Interviewer: How does a binder grip a surface that mixes water-loving carboxylates with greasy leucines and alanines? That is the problem at this site on a bacterial DUF433 domain-containing protein, and our binder is a nanobody.

The target sequence: MKVRKRTELGQYIVADPDICHGQLTFKGTRIMVKSVLYYVAKDKDWDWIAQEYDGSVKREAIAEAVALANDALLEKMGEQRRAA

The starting binder: QVQLQESGGGLVQPGGSLRLSCAASGSDIINKLVGWYRQAPGKQREPVAISFSSGLTSYAEPVKGRFTISRDNAQNKVYLQMNSLKPEDTAVYYCWLYRFTLAEASWGQGTQVTVSS

The predicted pose of the binder on its target:
Amino acid sequence: MKVRKRTELGQYIVADPDICHGQLTFKGTRIMVKSVLYYVAKDKDWDWIAQEYDGSVKREAIAEAVALANDALLEKMGEQRRAA
Amino acid sequence: QVQLQESGGGLVQPGGSLRLSCAASGSDIINKLVGWYRQAPGKQREPVAISFSSGLTSYAEPVKGRFTISRDNAQNKVYLQMNSLKPEDTAVYYCWLYRFTLAEASWGQGTQVTVSS
């Protein structure tokens, strides 16, 4: 999926074609959402995750990333049911 | 094609309230990212309130506690209740829907909100 222009997907998350090849990142950083979600999946404390990035990723941003991932999954599953 | 139609904007005095409504057609809003953005004259469009399918809502700091986003999936509508309005809330407010499968945002035409004495 290629992002052709900067798209904000919340208060904290952006897809910017000039940053990390358009992958989802936290606004004002080059920190990828997938890296933070990996730590969430490894059961890391969210305050630990924020400290790992020098406070650049707040707890609210982590919550937004999780919610965004859930929405993307649900949309994909809904598309598969309708197409079937 | 997804079409978004806003309504409910207008002129209101400071401290007043408005309720914005957005009717979606061409796509349901179920399991999709929906929200409200605004653009003041000479400024970039900015996110105001985002509603996630999970029930999480995300608000811009200047509007926390004053604005409430909600959705009605059955009627395919998104709302923004704006209370305690301030002159700095003056902007065109845009309904927004994002589809991950297309990596595309859909925008309404916008509704003007003006907060002035």
């Amino acid at each position: 999926m290629k992002v052709r222009k900067r798209t904000e997907l919340g208060q904290y998350i952006v897809a910017d074609p000039d940053i990390c090849h358009g992958q989802l990142t936290f606004k004002g950083t080059r920190i990828m959402v997938k890296s933070v979600l990996y730590y969430v999946a490894k059961d890391k404390d969210w305050d630990w995750i924020a400290q790992e990035y020098d406070g650049s990723v707040k707890r609210e941003a982590i919550a937004e990333a999780v919610a965004l991932a859930n929405d993307a999954l649900l949309e994909k599953m809904g598309e598969q049911r309708r197409a079937a | 094609q997804v079409q978004l139609q806003e309504s409910g904007g207008g002129l209101v005095q400071p401290g007043g309230s408005l309720r914005l409504s957005c009717a979606a057609s061409g796509s349901d809003i179920i399991n999709k990212l929906v929200g409200w953005y605004r653009q003041a004259p000479g400024k970039q469009r900015e996110p105001v309130a985002i509603s996630f399918s999970s029930g999480l809502t995300s608000y811009a700091e200047p509007v926390k506690g004053r604005f409430t986003i909600s959705r009605d999936n059955a009627q395919n509508k998104v709302y923004l209740q704006m209370n305690s309005l301030k002159p700095e809330d003056t902007a065109v407010y845009y309904c927004w829907l994002y589809r991950f499968t297309l990596a595309e945002a859909s925008w309404g035409q916008g509704t003007q909100v003006t907060v002035s004495s």

Designer: It has to cover the nonpolar patches while leaving the charges with water or a partner. Every structure and binding verdict here comes from a computed interface, not a measurement. Each design is made from, and compared with, the best so far, the incumbent.

Interviewer: What happens when the binder's phenylalanine 52 goes to methionine and tyrosine 98 to valine?

Designer: Phe52, in CDR2, lies against the target's helical Glu64, Ala67, Leu68 and Asp71, while Tyr98, in CDR3, covers target Thr7 and Leu9. Predicted affinity decreases, and no reliable pose emerges. Losing two rings probably costs packing, though I can't divide the blame.

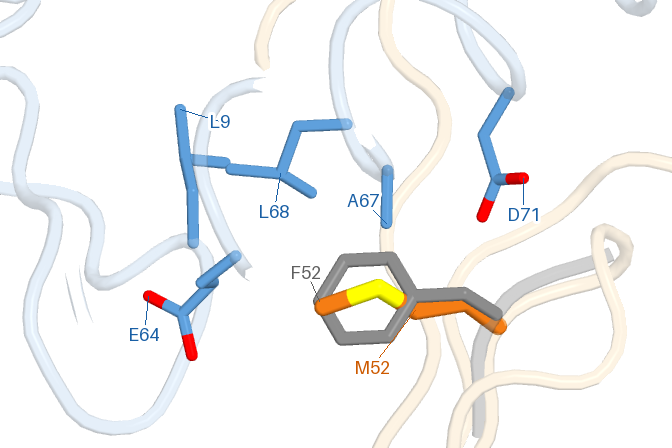
Phenylalanine 52 to methionine near target Glu64, Ala67, Leu68 and Asp71, with the old side chain gray, the new one orange and target residues blue. Dashes in these pictures mark polar contacts in a single prediction; the text counts only contacts that most of the models share.

Interviewer: And lysine 32 to asparagine?

Designer: Lys32, in CDR1, sits near another positive charge, target Arg82. The design is far less likely to bind, by the model, and its placement is uncertain. Perhaps positive charge near this acidic helix is worth more than the local repulsion costs.

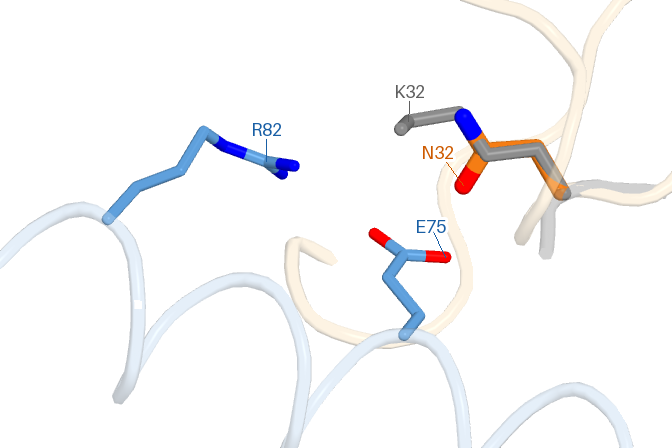
Lysine 32 to asparagine, laid onto the earlier pose, with target Glu75 and Arg82.

Interviewer: What about leucine 56 to methionine with tyrosine 98 to arginine?

Designer: Leu56, in CDR2, touches target Ala63 and Ala67, and Tyr98 meets target Thr7 and Leu9. The pair is predicted to destabilize the complex. There is no dependable pose to inspect, but arginine may be a poor match for the target's leucine.

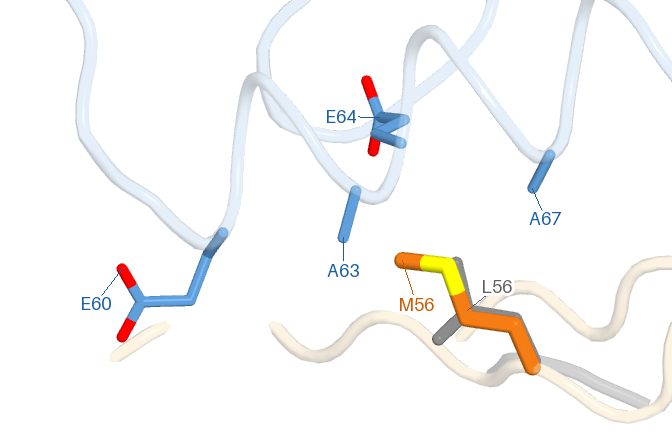
Leucine 56 to methionine beside target Ala63, Glu64 and Ala67.

Interviewer: Suppose phenylalanine 52 goes to leucine, alone?

Designer: That removes the ring spanning target Glu64, Ala67, Leu68 and Asp71. Predicted affinity decreases, and the binder can't be placed with confidence. Greasiness alone seems insufficient, so the broad, flat shape probably matters.

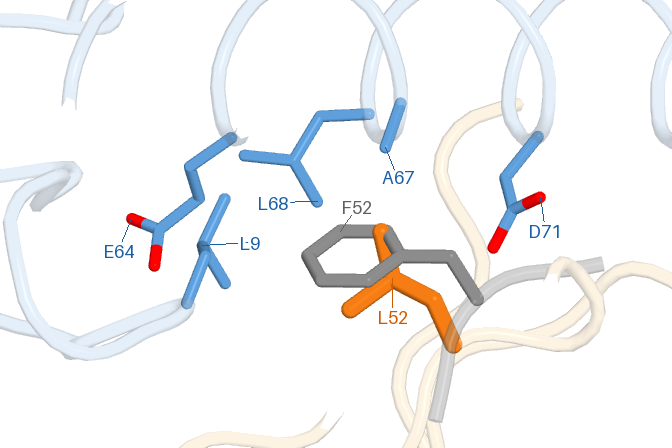
Phenylalanine 52 to leucine beside target Glu64, Ala67, Leu68 and Asp71.

Interviewer: How about serine 53 to asparagine with tyrosine 59 to asparagine?

Designer: Both are in CDR2, where Ser53 makes a backbone hydrogen bond with target Asp71 and Tyr59 grazes target Gln11. By the model, this design is less likely to bind. Both contacts survive, Asn53 leans on that aspartate, and binder Asn31 reaches target Glu75, so the contacts don't explain the decline.

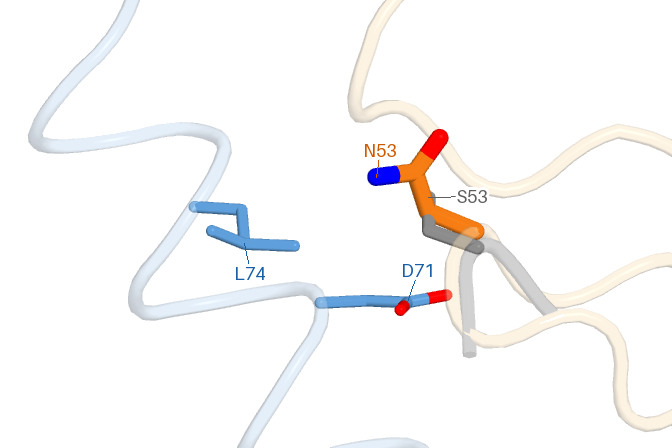
Serine 53 to asparagine near target Asp71 and Leu74.

Interviewer: What does threonine 101 to isoleucine do?

Designer: Thr101, in CDR3, hydrogen-bonds to target Glu75 through both backbone and side chain, and touches target Glu79. Predicted affinity is about level, so threonine stays. Isoleucine keeps the backbone bond and rests against target Glu75 and Lys76, perhaps offsetting the lost hydroxyl.

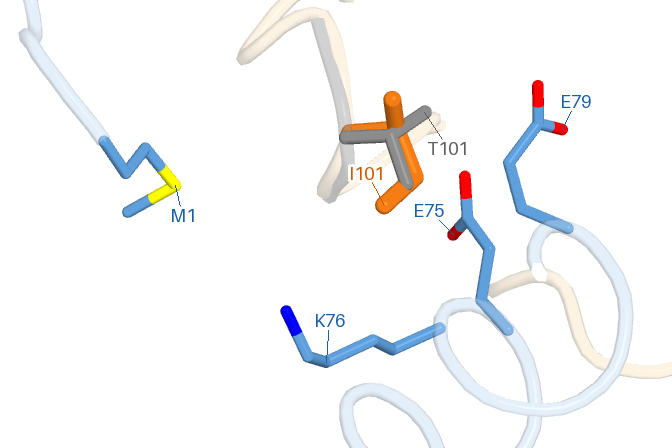
Threonine 101 to isoleucine with target Glu75, Lys76 and Glu79.

Interviewer: And phenylalanine 52 to tyrosine?

Designer: This adds a hydroxyl to the ring lying along the target helix from Glu64 to Asp71. The design is about as likely to bind, by the model, and isn't kept. Tyr52 hydrogen-bonds to target Glu64 while binder Ser58 loses its bond there, which looks like an even trade.

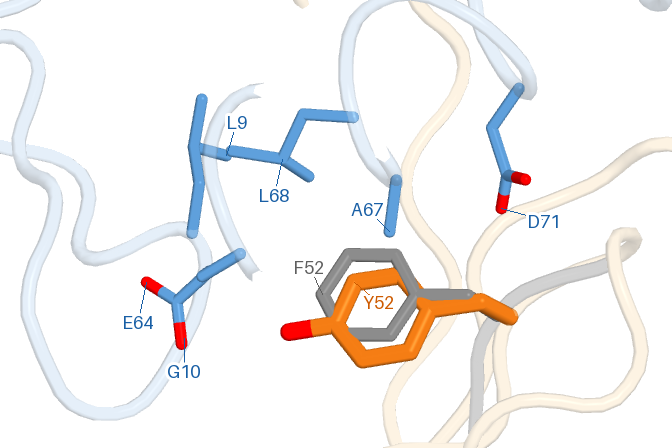
Phenylalanine 52 to tyrosine near target Glu64, Ala67, Leu68 and Asp71.

Interviewer: What about leucine 33 to proline?

Designer: Leu33, in CDR1, touches target Leu9 and Leu68. Predicted affinity increases, making this the incumbent. Pro33 meets target Asp71 instead, and binder Phe100 reaches target Leu9, although some hydrogen bonds elsewhere disappear. Proline restricts the backbone, so it may hold the loop in a useful shape.

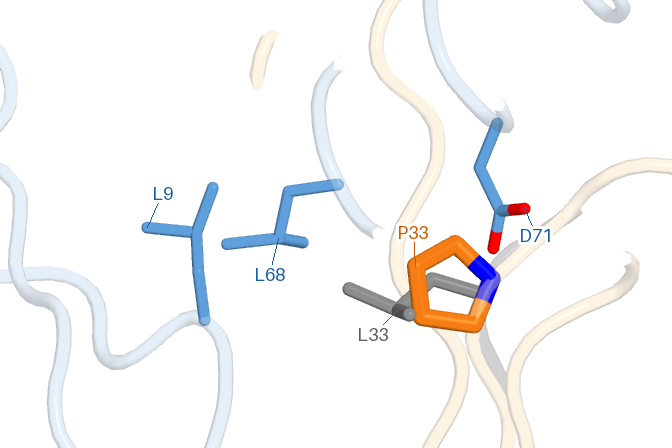
Leucine 33 to proline among target Leu9, Leu68 and Asp71.

Interviewer: With Pro33 in place, what of phenylalanine 52 to glycine and leucine 56 to aspartate?

Designer: Together the old side chains cover target Ala63, Glu64, Ala67, Leu68 and Asp71. The changes are predicted to destabilize the complex greatly. Neither new residue keeps a consistent contact, the binder shifts, and its Pro33 and Ser53 let go of target Asp71. Stripping nonpolar cover and bringing an acid toward an acidic helix could both contribute.

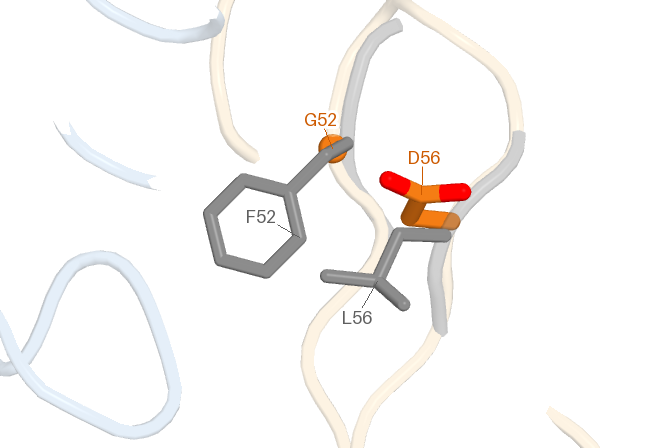
Phenylalanine 52 to glycine and leucine 56 to aspartate, with the old binder laid onto the new pose.

Interviewer: And isoleucine 50 to proline?

Designer: Ile50, in CDR2, rests on target Gly10. Predicted affinity decreases. Pro50 touches target Gly10 and Gln11, and new backbone hydrogen bonds appear, but binder Phe52 loses target Asp71 and binder Phe100 loses target Leu9. In this setting, the lost ring contacts may outweigh the gains.

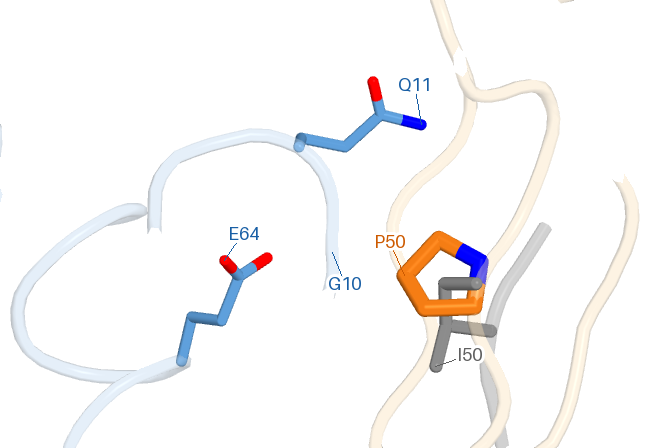
Isoleucine 50 to proline near target Gly10, Gln11 and Glu64.

Interviewer: How does alanine 103 to leucine fare?

Designer: Ala103, in CDR3, touches target Met1. Predicted affinity hardly moves, and the incumbent stands. Leucine only brushes target Lys2, suggesting that the extra bulk finds nothing to fill.

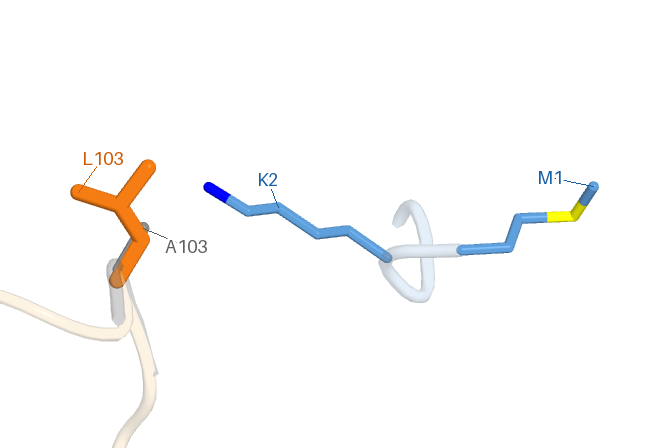
Alanine 103 to leucine beside target Met1 and Lys2.

Interviewer: What about lysine 32 to arginine with tyrosine 98 to phenylalanine?

Designer: In the incumbent, Lys32 lies against target Glu75, and Tyr98 against target Thr7 and Leu9. The pair is predicted to stabilize the complex, and both are carried forward. Arg32 forms a salt bridge with target Glu75, Phe98 adds target Met1, and binder Ser58 and Thr101 gain backbone hydrogen bonds. Charge pairing, nonpolar packing or both could be responsible.

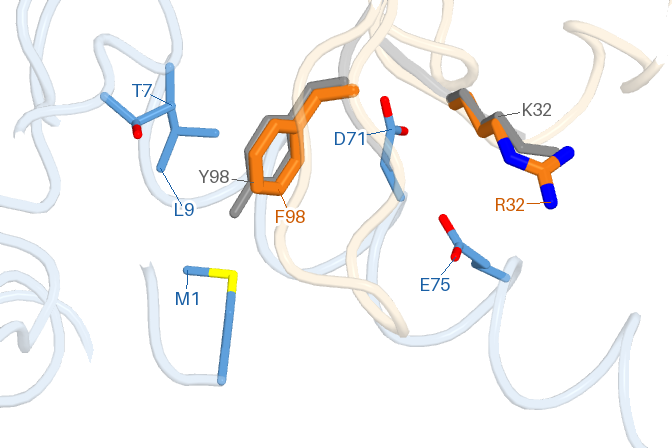
Tyrosine 98 to phenylalanine and lysine 32 to arginine, with target Met1, Thr7, Leu9 and Glu75.

Interviewer: And phenylalanine 100 to tyrosine?

Designer: Phe100, in CDR3, nestles among target Met1, Leu68, Asp71 and Ala72, with a backbone hydrogen bond to target Glu75. Predicted affinity decreases sharply. Tyrosine keeps that bond but loses target Leu68 and Asp71. A buried hydroxyl needs room and a partner, and this niche may offer neither.

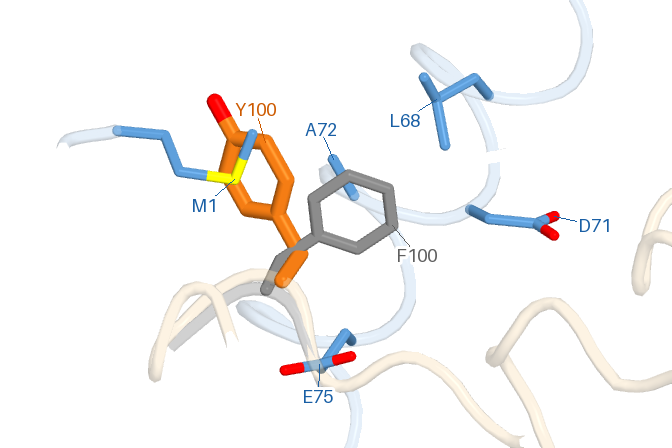
Phenylalanine 100 to tyrosine among target Met1, Leu68, Asp71, Ala72 and Glu75.

Interviewer: What does phenylalanine 52 to tyrosine do on this incumbent?

Designer: Phe52 still spans target Glu64, Ala67, Leu68 and Asp71. Predicted stability is essentially unchanged, so phenylalanine remains. Tyrosine again bonds to target Glu64, while binder Ser58 loses its backbone bond with target Gln11. Either ring seems to serve.

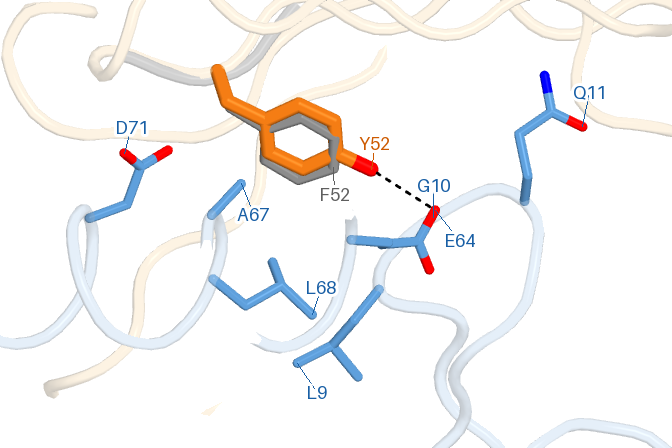
Phenylalanine 52 to tyrosine with target Gln11, Glu64, Ala67 and Leu68.

Interviewer: And isoleucine 50 to proline, on this incumbent?

Designer: Here Ile50 only skims target Gly10 and Gln11. The design is more likely to bind, by the model, and becomes the incumbent. Pro50 settles against both, binder Leu56 gains target Glu64, and binder Phe100 regains target Leu9. The same change cost that leucine contact earlier, so its effect apparently depends on how the rest of the binder sits.

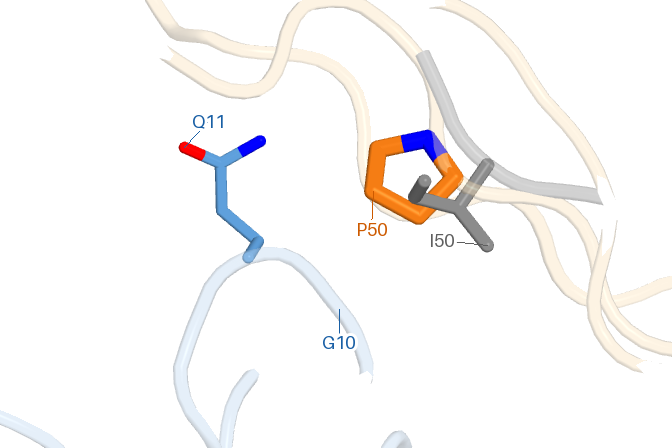
Isoleucine 50 to proline beside target Gly10 and Gln11.

Interviewer: What happens with phenylalanine 100 to lysine?

Designer: The ring now touches target Met1, Leu9, Leu68, Asp71, Ala72 and Glu75. Lysine is predicted to destabilize the complex severely, leaving no trustworthy pose. Despite the nearby acids, a charged, flexible chain probably can't replace a ring among those nonpolar residues.

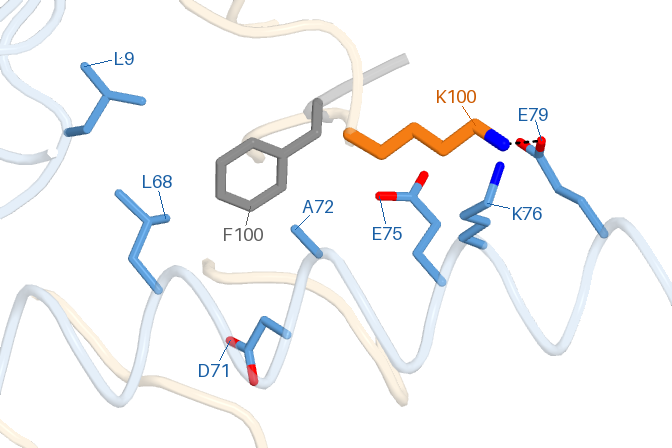
Phenylalanine 100 to lysine among target Leu9, Leu68, Asp71, Ala72 and Glu75.

Interviewer: How about proline 33 to lysine with phenylalanine 100 to methionine?

Designer: Pro33 touches target Asp71, and Phe100 fills that same niche. The design is much less likely to bind, by the model. Lys33 meets target Leu68 and Asp71, while Met100 keeps part of the helix but loses target Met1, Leu9 and Asp71. The missing ring may be the cause, though losing proline's stiffness could also matter.

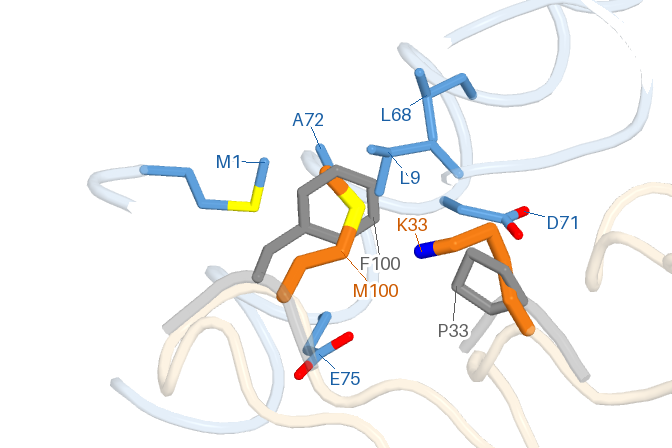
Phenylalanine 100 to methionine and proline 33 to lysine, with target Met1, Leu9, Leu68 and Asp71.

Interviewer: And arginine 32 to tyrosine?

Designer: Arg32 pairs with target Glu75, though it also lies near target Arg82. Predicted affinity decreases. Tyrosine still touches the glutamate but can't form a salt bridge, and binder Ser58 loses target Gln11. As with asparagine, losing the positive charge is a plausible reason.

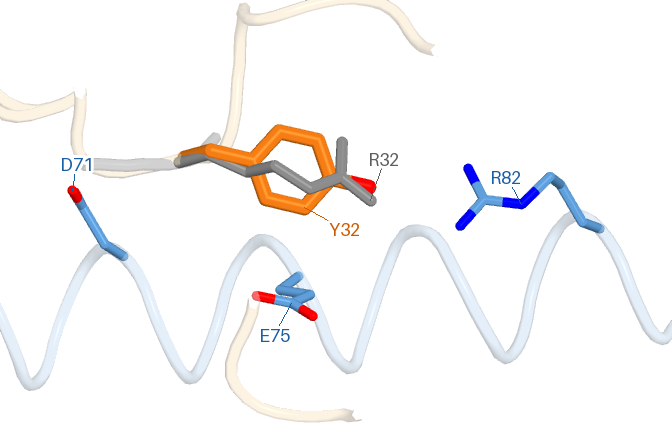
Arginine 32 to tyrosine near target Asp71, Glu75 and Arg82.

Interviewer: Which design is best overall?

Designer: The one combining lysine 32 to arginine, leucine 33 to proline, isoleucine 50 to proline and tyrosine 98 to phenylalanine. Its predicted affinity is far above the starting binder's, and its interface is modelled with confidence.

Its sequence: QVQLQESGGGLVQPGGSLRLSCAASGSDIINRPVGWYRQAPGKQREPVAPSFSSGLTSYAEPVKGRFTISRDNAQNKVYLQMNSLKPEDTAVYYCWLFRFTLAEASWGQGTQVTVSS

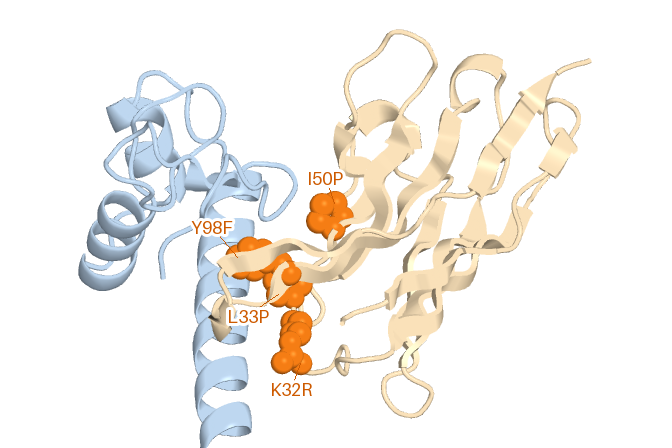
The whole final complex, with the target pale blue, the binder pale orange and side chains that differ from the start as orange spheres.

Interviewer: So what does this target want from a binder?

Designer: The predictions favor an aromatic core: phenylalanine at binder position 100, between the target's helix and its N-terminal loop, and phenylalanine or tyrosine at 52, along the helix beside binder Leu56. Binder Trp96 and Phe98 cover target Leu9.

Around that core, they favor a positive residue at 32 facing target Glu75, proline at 33, and proline at 50, which helps only once Arg32 and Phe98 are present. Binder Ser53, Ser58 and Thr101 supply hydrogen bonds, though 101 tolerates isoleucine, as 103 does leucine. They argue against removing the charge at 32, giving up the ring at 52, or putting a hydroxyl or a charge at 100.